# Minibinder variants against a Streptomyces peptidoglycan binding-like domain-containing protein

The target was a peptidoglycan binding-like domain-containing protein from Streptomyces.

Target sequence: MFLNRTLRAAVPVALAAVTALGLNLSAAPSASANVNDGYVSGSGAFGDDWDDEGTLGQGYPATYSNATCLWQKVLYADGYLSTAQVDGVFGSTTWAATYNWQHDRNLEADGIVGKKTFTRAGDRLRDQTGDGKVDTYDGTKYDISVSRDSSGRYTFAQGGRNHVASYTKRTCR

Starting binder sequence: MNIDYKNMTKEEFQEILEILKEFIEERDLEILKVPKEIIYELIKVFDEQGKDDTPEFDELVEVFQEFLKVRKELKAAQ

All structures and outcomes here were computed by a structure prediction model, not measured, and real binding may differ.

## Trial 1: L60Q

L60Q made a far poorer predicted binder than the starting design, which remained the running best. L60, in the binder's helix 3, had no consistent contact with the target, yet the glutamine variant could not be placed reliably. Interface contacts did not explain this, although a polar amide in place of leucine may have disturbed the binder's own packing.

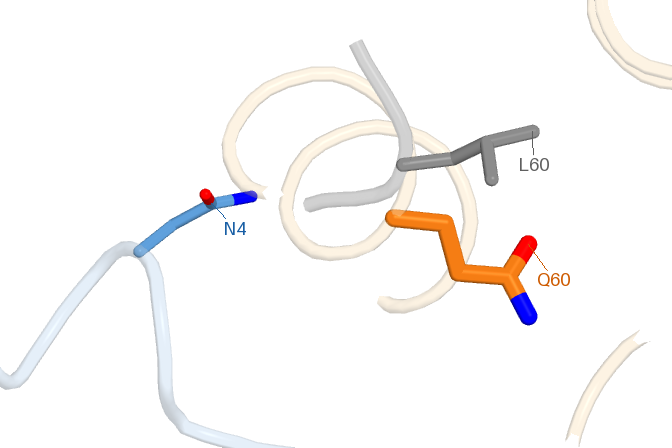
L60Q overlaid on the earlier pose near target N4, with the old side chain in gray, the new one in orange and the target residue in blue. In every panel, a dashed line is a polar contact in that particular model; a bond that most other predictions lack is treated as absent in the text.

## Trial 2: I39M/I43H

With I39M/I43H, the design was a much poorer predicted binder. Both helix 2 isoleucines had rested against target Y99, and I43 also met target A96 and N100. The variant had no dependable binding position. A larger, more polar histidine may have fitted badly beside the target's alanine and aromatic ring, but its effect could not be separated from the methionine's.

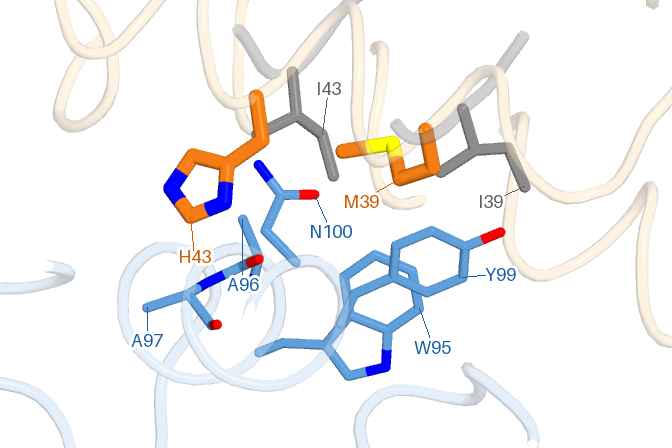
I39M/I43H overlaid on the earlier pose, with target W95, A96, A97, Y99 and N100.

## Trial 3: E37L

E37L gave a far poorer predicted binder. E37, in helix 2, had only grazed target H103, but with leucine there the arrangement of the complex became uncertain. So faint a contact hardly accounted for the loss. Glutamate may have suited the position because it is well solvated and can accept a hydrogen bond from histidine.

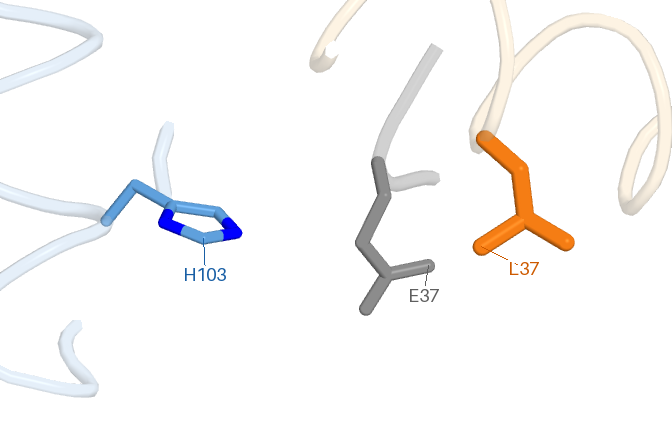
E37L overlaid on the earlier pose beside target H103.

## Trial 4: K36Y/E66I

The K36Y/E66I variant was a much poorer predicted binder than the running best. K36 in helix 2 had brushed target Y99, while E66 in helix 3 had no regular partner on the target. No reliable complex emerged after the changes. Both replaced a charged side chain with a more hydrophobic one, but the contacts did not reveal which mattered.

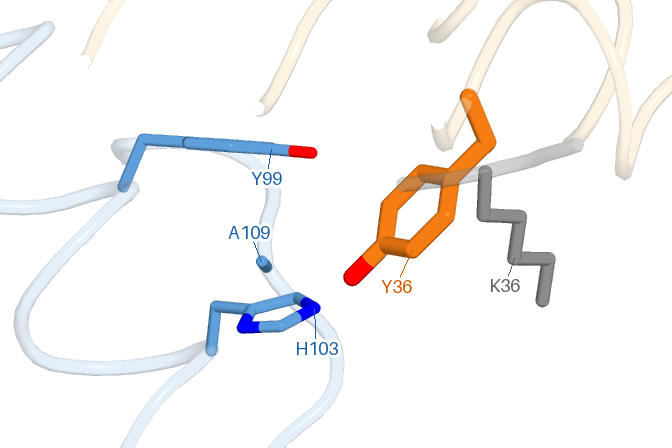
K36Y with target Y99, H103 and A109.

## Trial 5: F57K/E59V

A far poorer predicted binder came from F57K/E59V. In helix 3, F57 had lain against target S92 and A96, whereas E59 made no lasting contact. The variant's position on the target was unresolved. Small side chains on a helix leave room for a flat ring, and a charged lysine probably covered that patch less well, though E59V may have contributed.

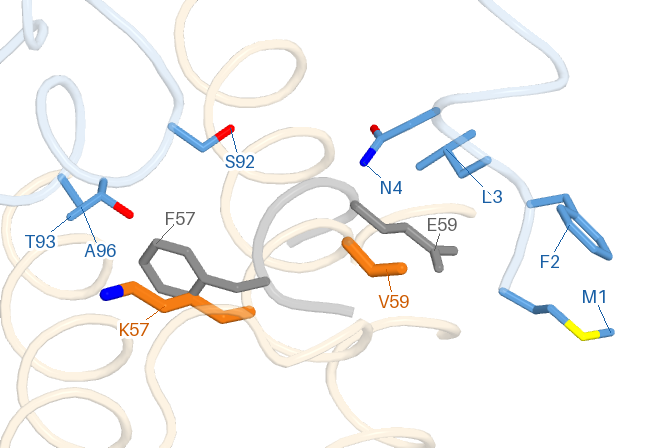
F57K/E59V overlaid on the earlier pose, with target M1 to N4, S92, T93 and A96.

## Trial 6: K36L/V63S

K36L/V63S produced a much poorer predicted binder. Between them, K36 and helix 3 residue V63 had offered only the lysine's glancing contact with target Y99, yet the variant could not be positioned with confidence. Serine is more polar than valine and might have weakened packing within the binder, but neither change was tested alone.

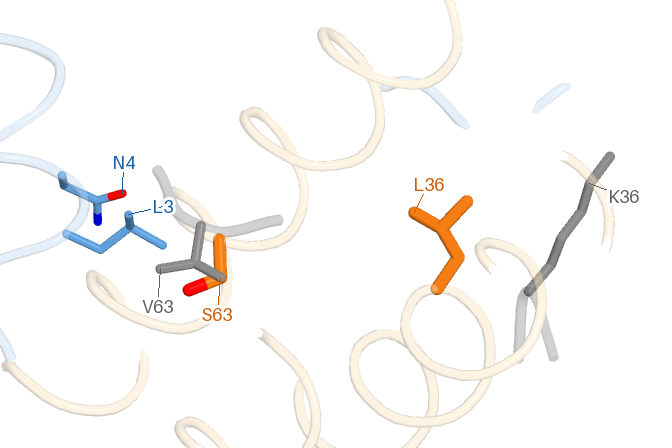
K36L/V63S overlaid on the earlier pose near target L3 and N4.

## Trial 7: E37I/V63K

Combining E37I/V63K yielded a far poorer predicted binder. E37 had been in marginal contact with target H103, V63 had no steady role at the interface, and the new complex was poorly defined. Together with E37L, this suggested that a hydrophobic side chain did not suit position 37, although the charge added at 63 was another possible cause.

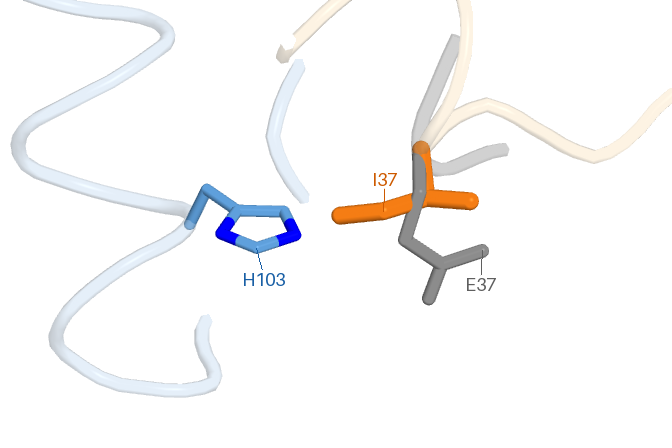
E37I overlaid on the earlier pose beside target H103.

## Trial 8: E37G/K44T

After E37G/K44T, the design was a much poorer predicted binder. E37 and K44 had only skimmed target H103 and N100, respectively, and the variant found no convincing placement. Glycine and threonine both favor helices less than the residues they replaced, so helix 2 may have lost stability.

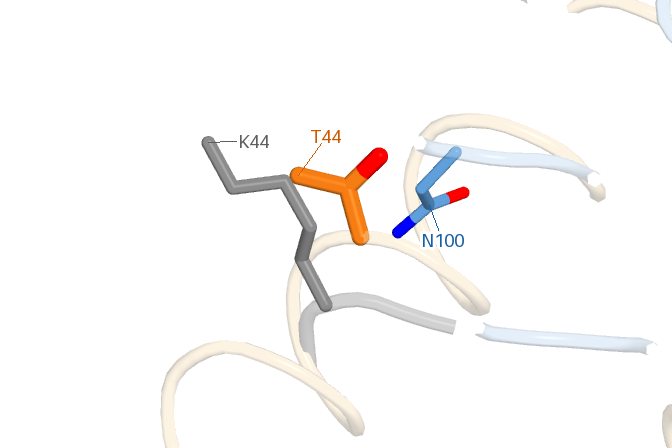
K44T overlaid on the earlier pose beside target N100.

## Trial 9: E59D/L60I

E59D/L60I was a far poorer predicted binder, leaving the starting design as the running best. Neither helix 3 residue had consistently touched the target, so contacts did not explain why the pose became uncertain. The changes preserved charge and hydrophobicity but altered shape. As with L60Q, the binder's internal packing may have depended on leucine at 60, though aspartate is also a weaker helix former than glutamate.

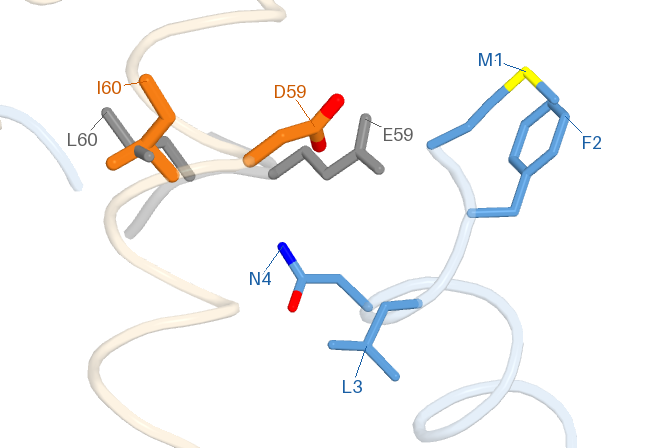
E59D/L60I overlaid on the earlier pose, with target M1, F2, L3 and N4.

## Trial 10: F64G

F64G made a better predicted binder and became the running best. F64 in helix 3 had pressed against target W95, which the glycine scarcely reached. The binder shifted: its Y40 gained a backbone hydrogen bond to target N100, its F57 met target T93, and its loop residue D52 bonded to T93 through the side chain instead of the backbone. Binder D58 lost a hydrogen bond to target S92, and binder L68 left target Y99.

Glycine usually destabilizes a helix. Here, removing the ring may have made room for the bulky tryptophan and let the rest of the interface settle.

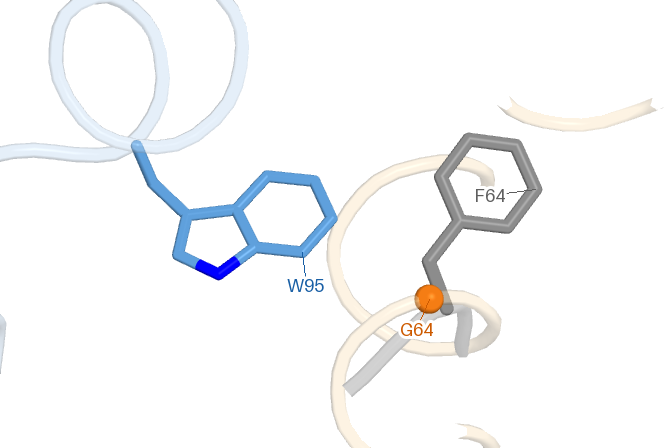
F64G beside target W95.

## Trial 11: I39N

Added to the F64G design, I39N gave a far poorer predicted binder. The asparagine still lay against target Y99, as the isoleucine had, and binder F67 gained contact with that ring. However, binder R71 lost its contact with target E108 and its hydrogen bond to the backbone of target A109. A polar amide was probably a worse partner for the tyrosine ring than a hydrocarbon, even though the contact survived.

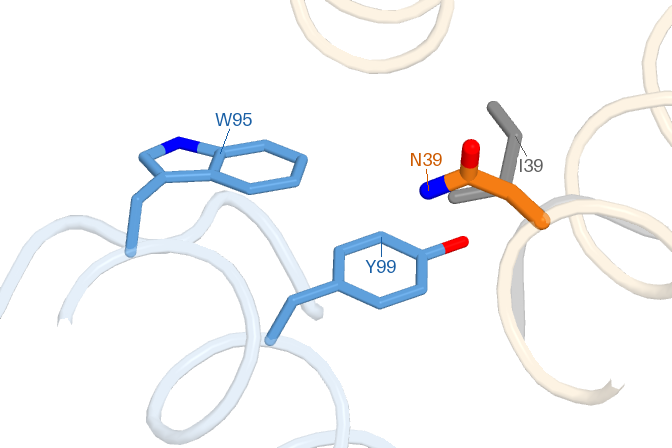
I39N with target W95 and Y99.

## Trial 12: Y40K/F67Y

Y40K/F67Y resulted in a much poorer predicted binder. Y40 in helix 2 had spanned target N100, H103 and D104, with a hydrogen bond to D104 and a backbone hydrogen bond to N100. F67 in helix 3 had only brushed target Y99. The variant lacked a trustworthy pose. Lysine could in principle pair with D104, but probably could not replace the ring's broad surface; a cost from F67Y was also possible.

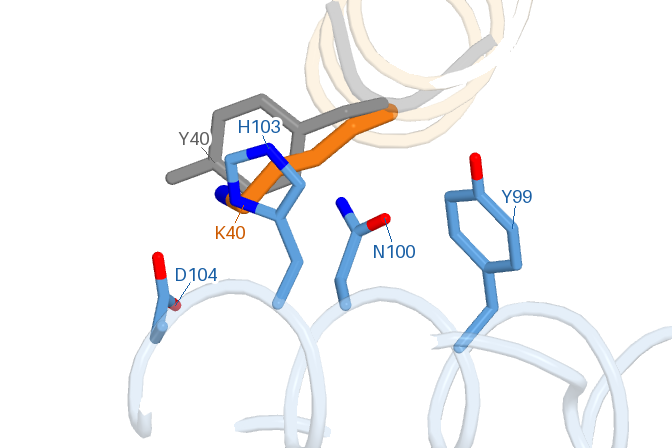
Y40K overlaid on the earlier pose, with target Y99, N100, H103 and D104.

## Trial 13: I39W/Y40P

The design carrying I39W/Y40P was a far poorer predicted binder. I39 had met target Y99 and Y40 had covered target N100, H103 and D104, but no reliable contacts could be assigned afterward. Tryptophan may have crowded Y99, while proline removed the tyrosine's ring and hydroxyl and may have distorted helix 2.

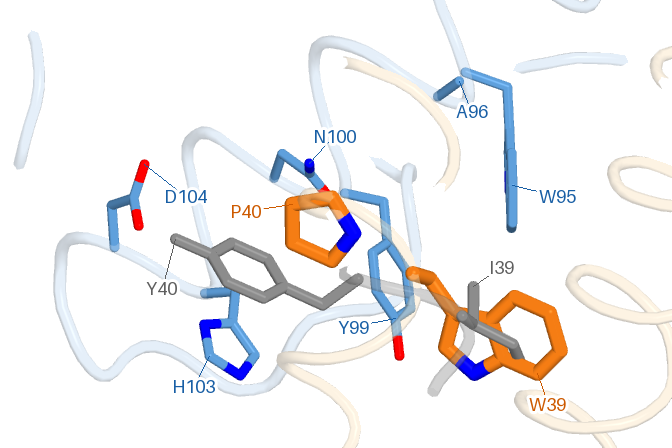
I39W/Y40P overlaid on the earlier pose, with target W95, A96, Y99, N100, H103 and D104.

## Trial 14: D47L/D58L

With D47L/D58L, the design was a better predicted binder, and both changes joined F64G in the running best. In helix 2, D47 had grazed target Y80, whereas L47 settled against target A97. Position 58 in helix 3 touched target S92 only lightly with either residue. As the pose moved, binder L68 returned to target Y99 and left target D110, and binder E37 and R71 lost packing against target H103 and E108, respectively.

Leucine plausibly suited the methyl group of A97 better than a carboxylate did, and it also favors helices more than aspartate. Neither change could be credited alone.

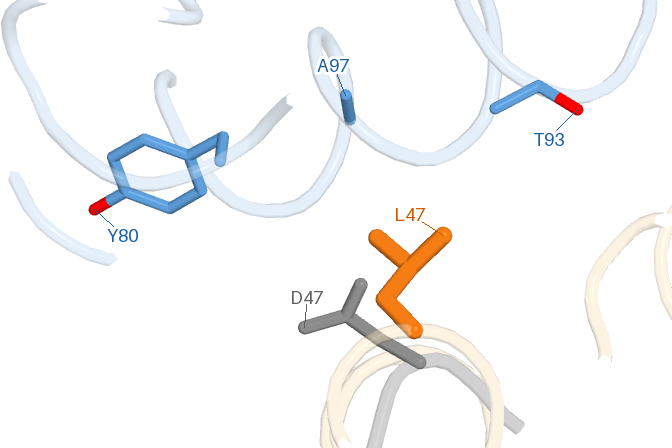
D47L with target Y80, T93 and A97.

## Trial 15: I43D/E48V

I43D/E48V turned the running best into a much poorer predicted binder and was not kept. I43 had nestled among target A96, Y99 and N100, while E48, also in helix 2, had no persistent contact. The variant could not be docked with any certainty. Burying a charge at 43 was the likelier cause, though the trial did not isolate it.

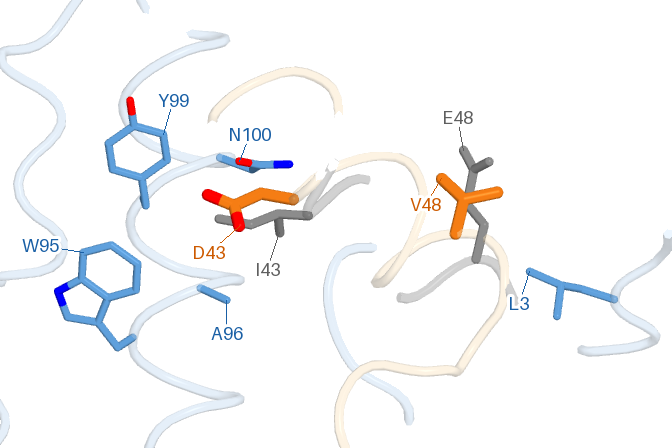
I43D/E48V overlaid on the earlier pose, with target L3, W95, A96, Y99 and N100.

## Trial 16: I43V/L68V

A better predicted binder came from I43V/L68V, and both changes entered the running best. V43 kept the isoleucine's contacts with target A96 and N100 but gave up target Y99. In helix 3, position 68 moved from target W95 and Y99 to target D110. The pose shifted, bringing binder K36 and E37 against target H103 and binder F67 against target Y99.

Both changes shortened a side chain while keeping it nonpolar. Together they may have eased crowding around the target's aromatic rings and allowed neighboring residues to approach.

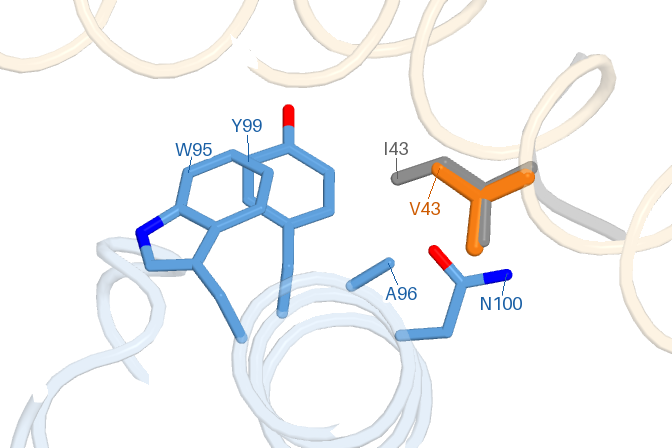
I43V with target W95, A96, Y99 and N100.

## Trial 17: K36E/V61A

K36E/V61A was a comparable predicted binder, so the running best stayed as it was. Like the lysine, E36 touched target H103 and made a backbone hydrogen bond to target Y99, suggesting that these contacts did not need a positive charge. In helix 3, A61 retained the valine's contact with target W95 but not with target S92. Binder E37 also lost its packing against H103, with no evident net cost.

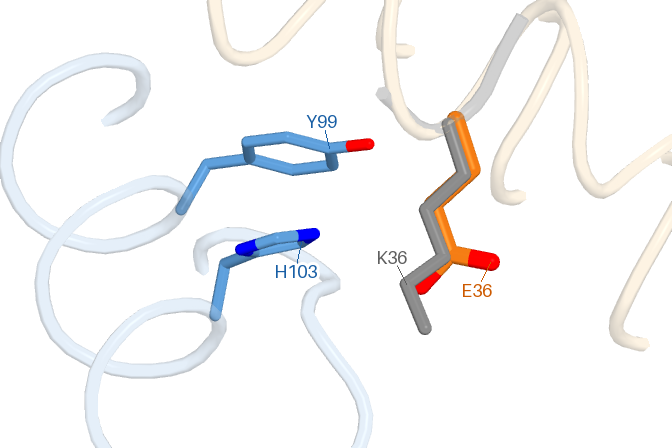
K36E with target Y99 and H103.

## Overall best: I43V/D47L/D58L/F64G/L68V

The design from trial 16 was the overall best. It was a far better predicted binder than the start, with a confidently modelled interface.

Final binder sequence: MNIDYKNMTKEEFQEILEILKEFIEERDLEILKVPKEIIYELVKVFLEQGKDDTPEFLELVEVGQEFVKVRKELKAAQ

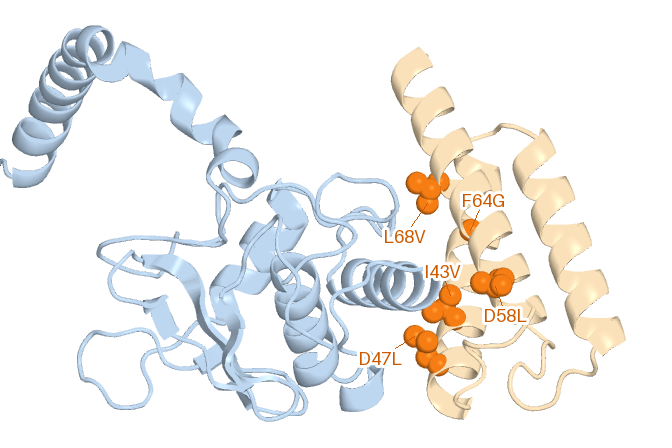
The whole final complex, with the target in pale blue, the binder in pale orange and the side chains that differ from the start as orange spheres.

## What the predictions favored

The predictions favored binder helices 2 and 3 lying against the target's helical stretch from S92 to D104. On helix 2, they preferred moderately sized nonpolar side chains: I39 against target Y99, V43 against target A96 and N100, and L47 against target A97. Binder Y40 supplied a ring across target N100, H103 and D104 and a hydrogen bond to D104. Binder E37 hydrogen-bonded to target H103, and position 36 accepted either lysine or glutamate.

On helix 3, the favored pattern was an aromatic F57 over target S92, T93 and A96, with small residues at 61, 64 and 68 that probably left room for target W95 and Y99. Binder F67 also met Y99. Polar side chains completed the interface: binder D52 bonded to target Q85 and T93, binder Q65 bonded to target Q58, and binder R71 and K75 formed salt bridges with target E108.

The clearest changes to avoid, because each was tested alone, were E37L, I39N and L60Q, and phenylalanine at 64 fared worse than glycine. With less certainty, the paired changes argued against bulkier residues at 39, polar or charged ones at 43 or 63, and removal of the rings at 40 or 57.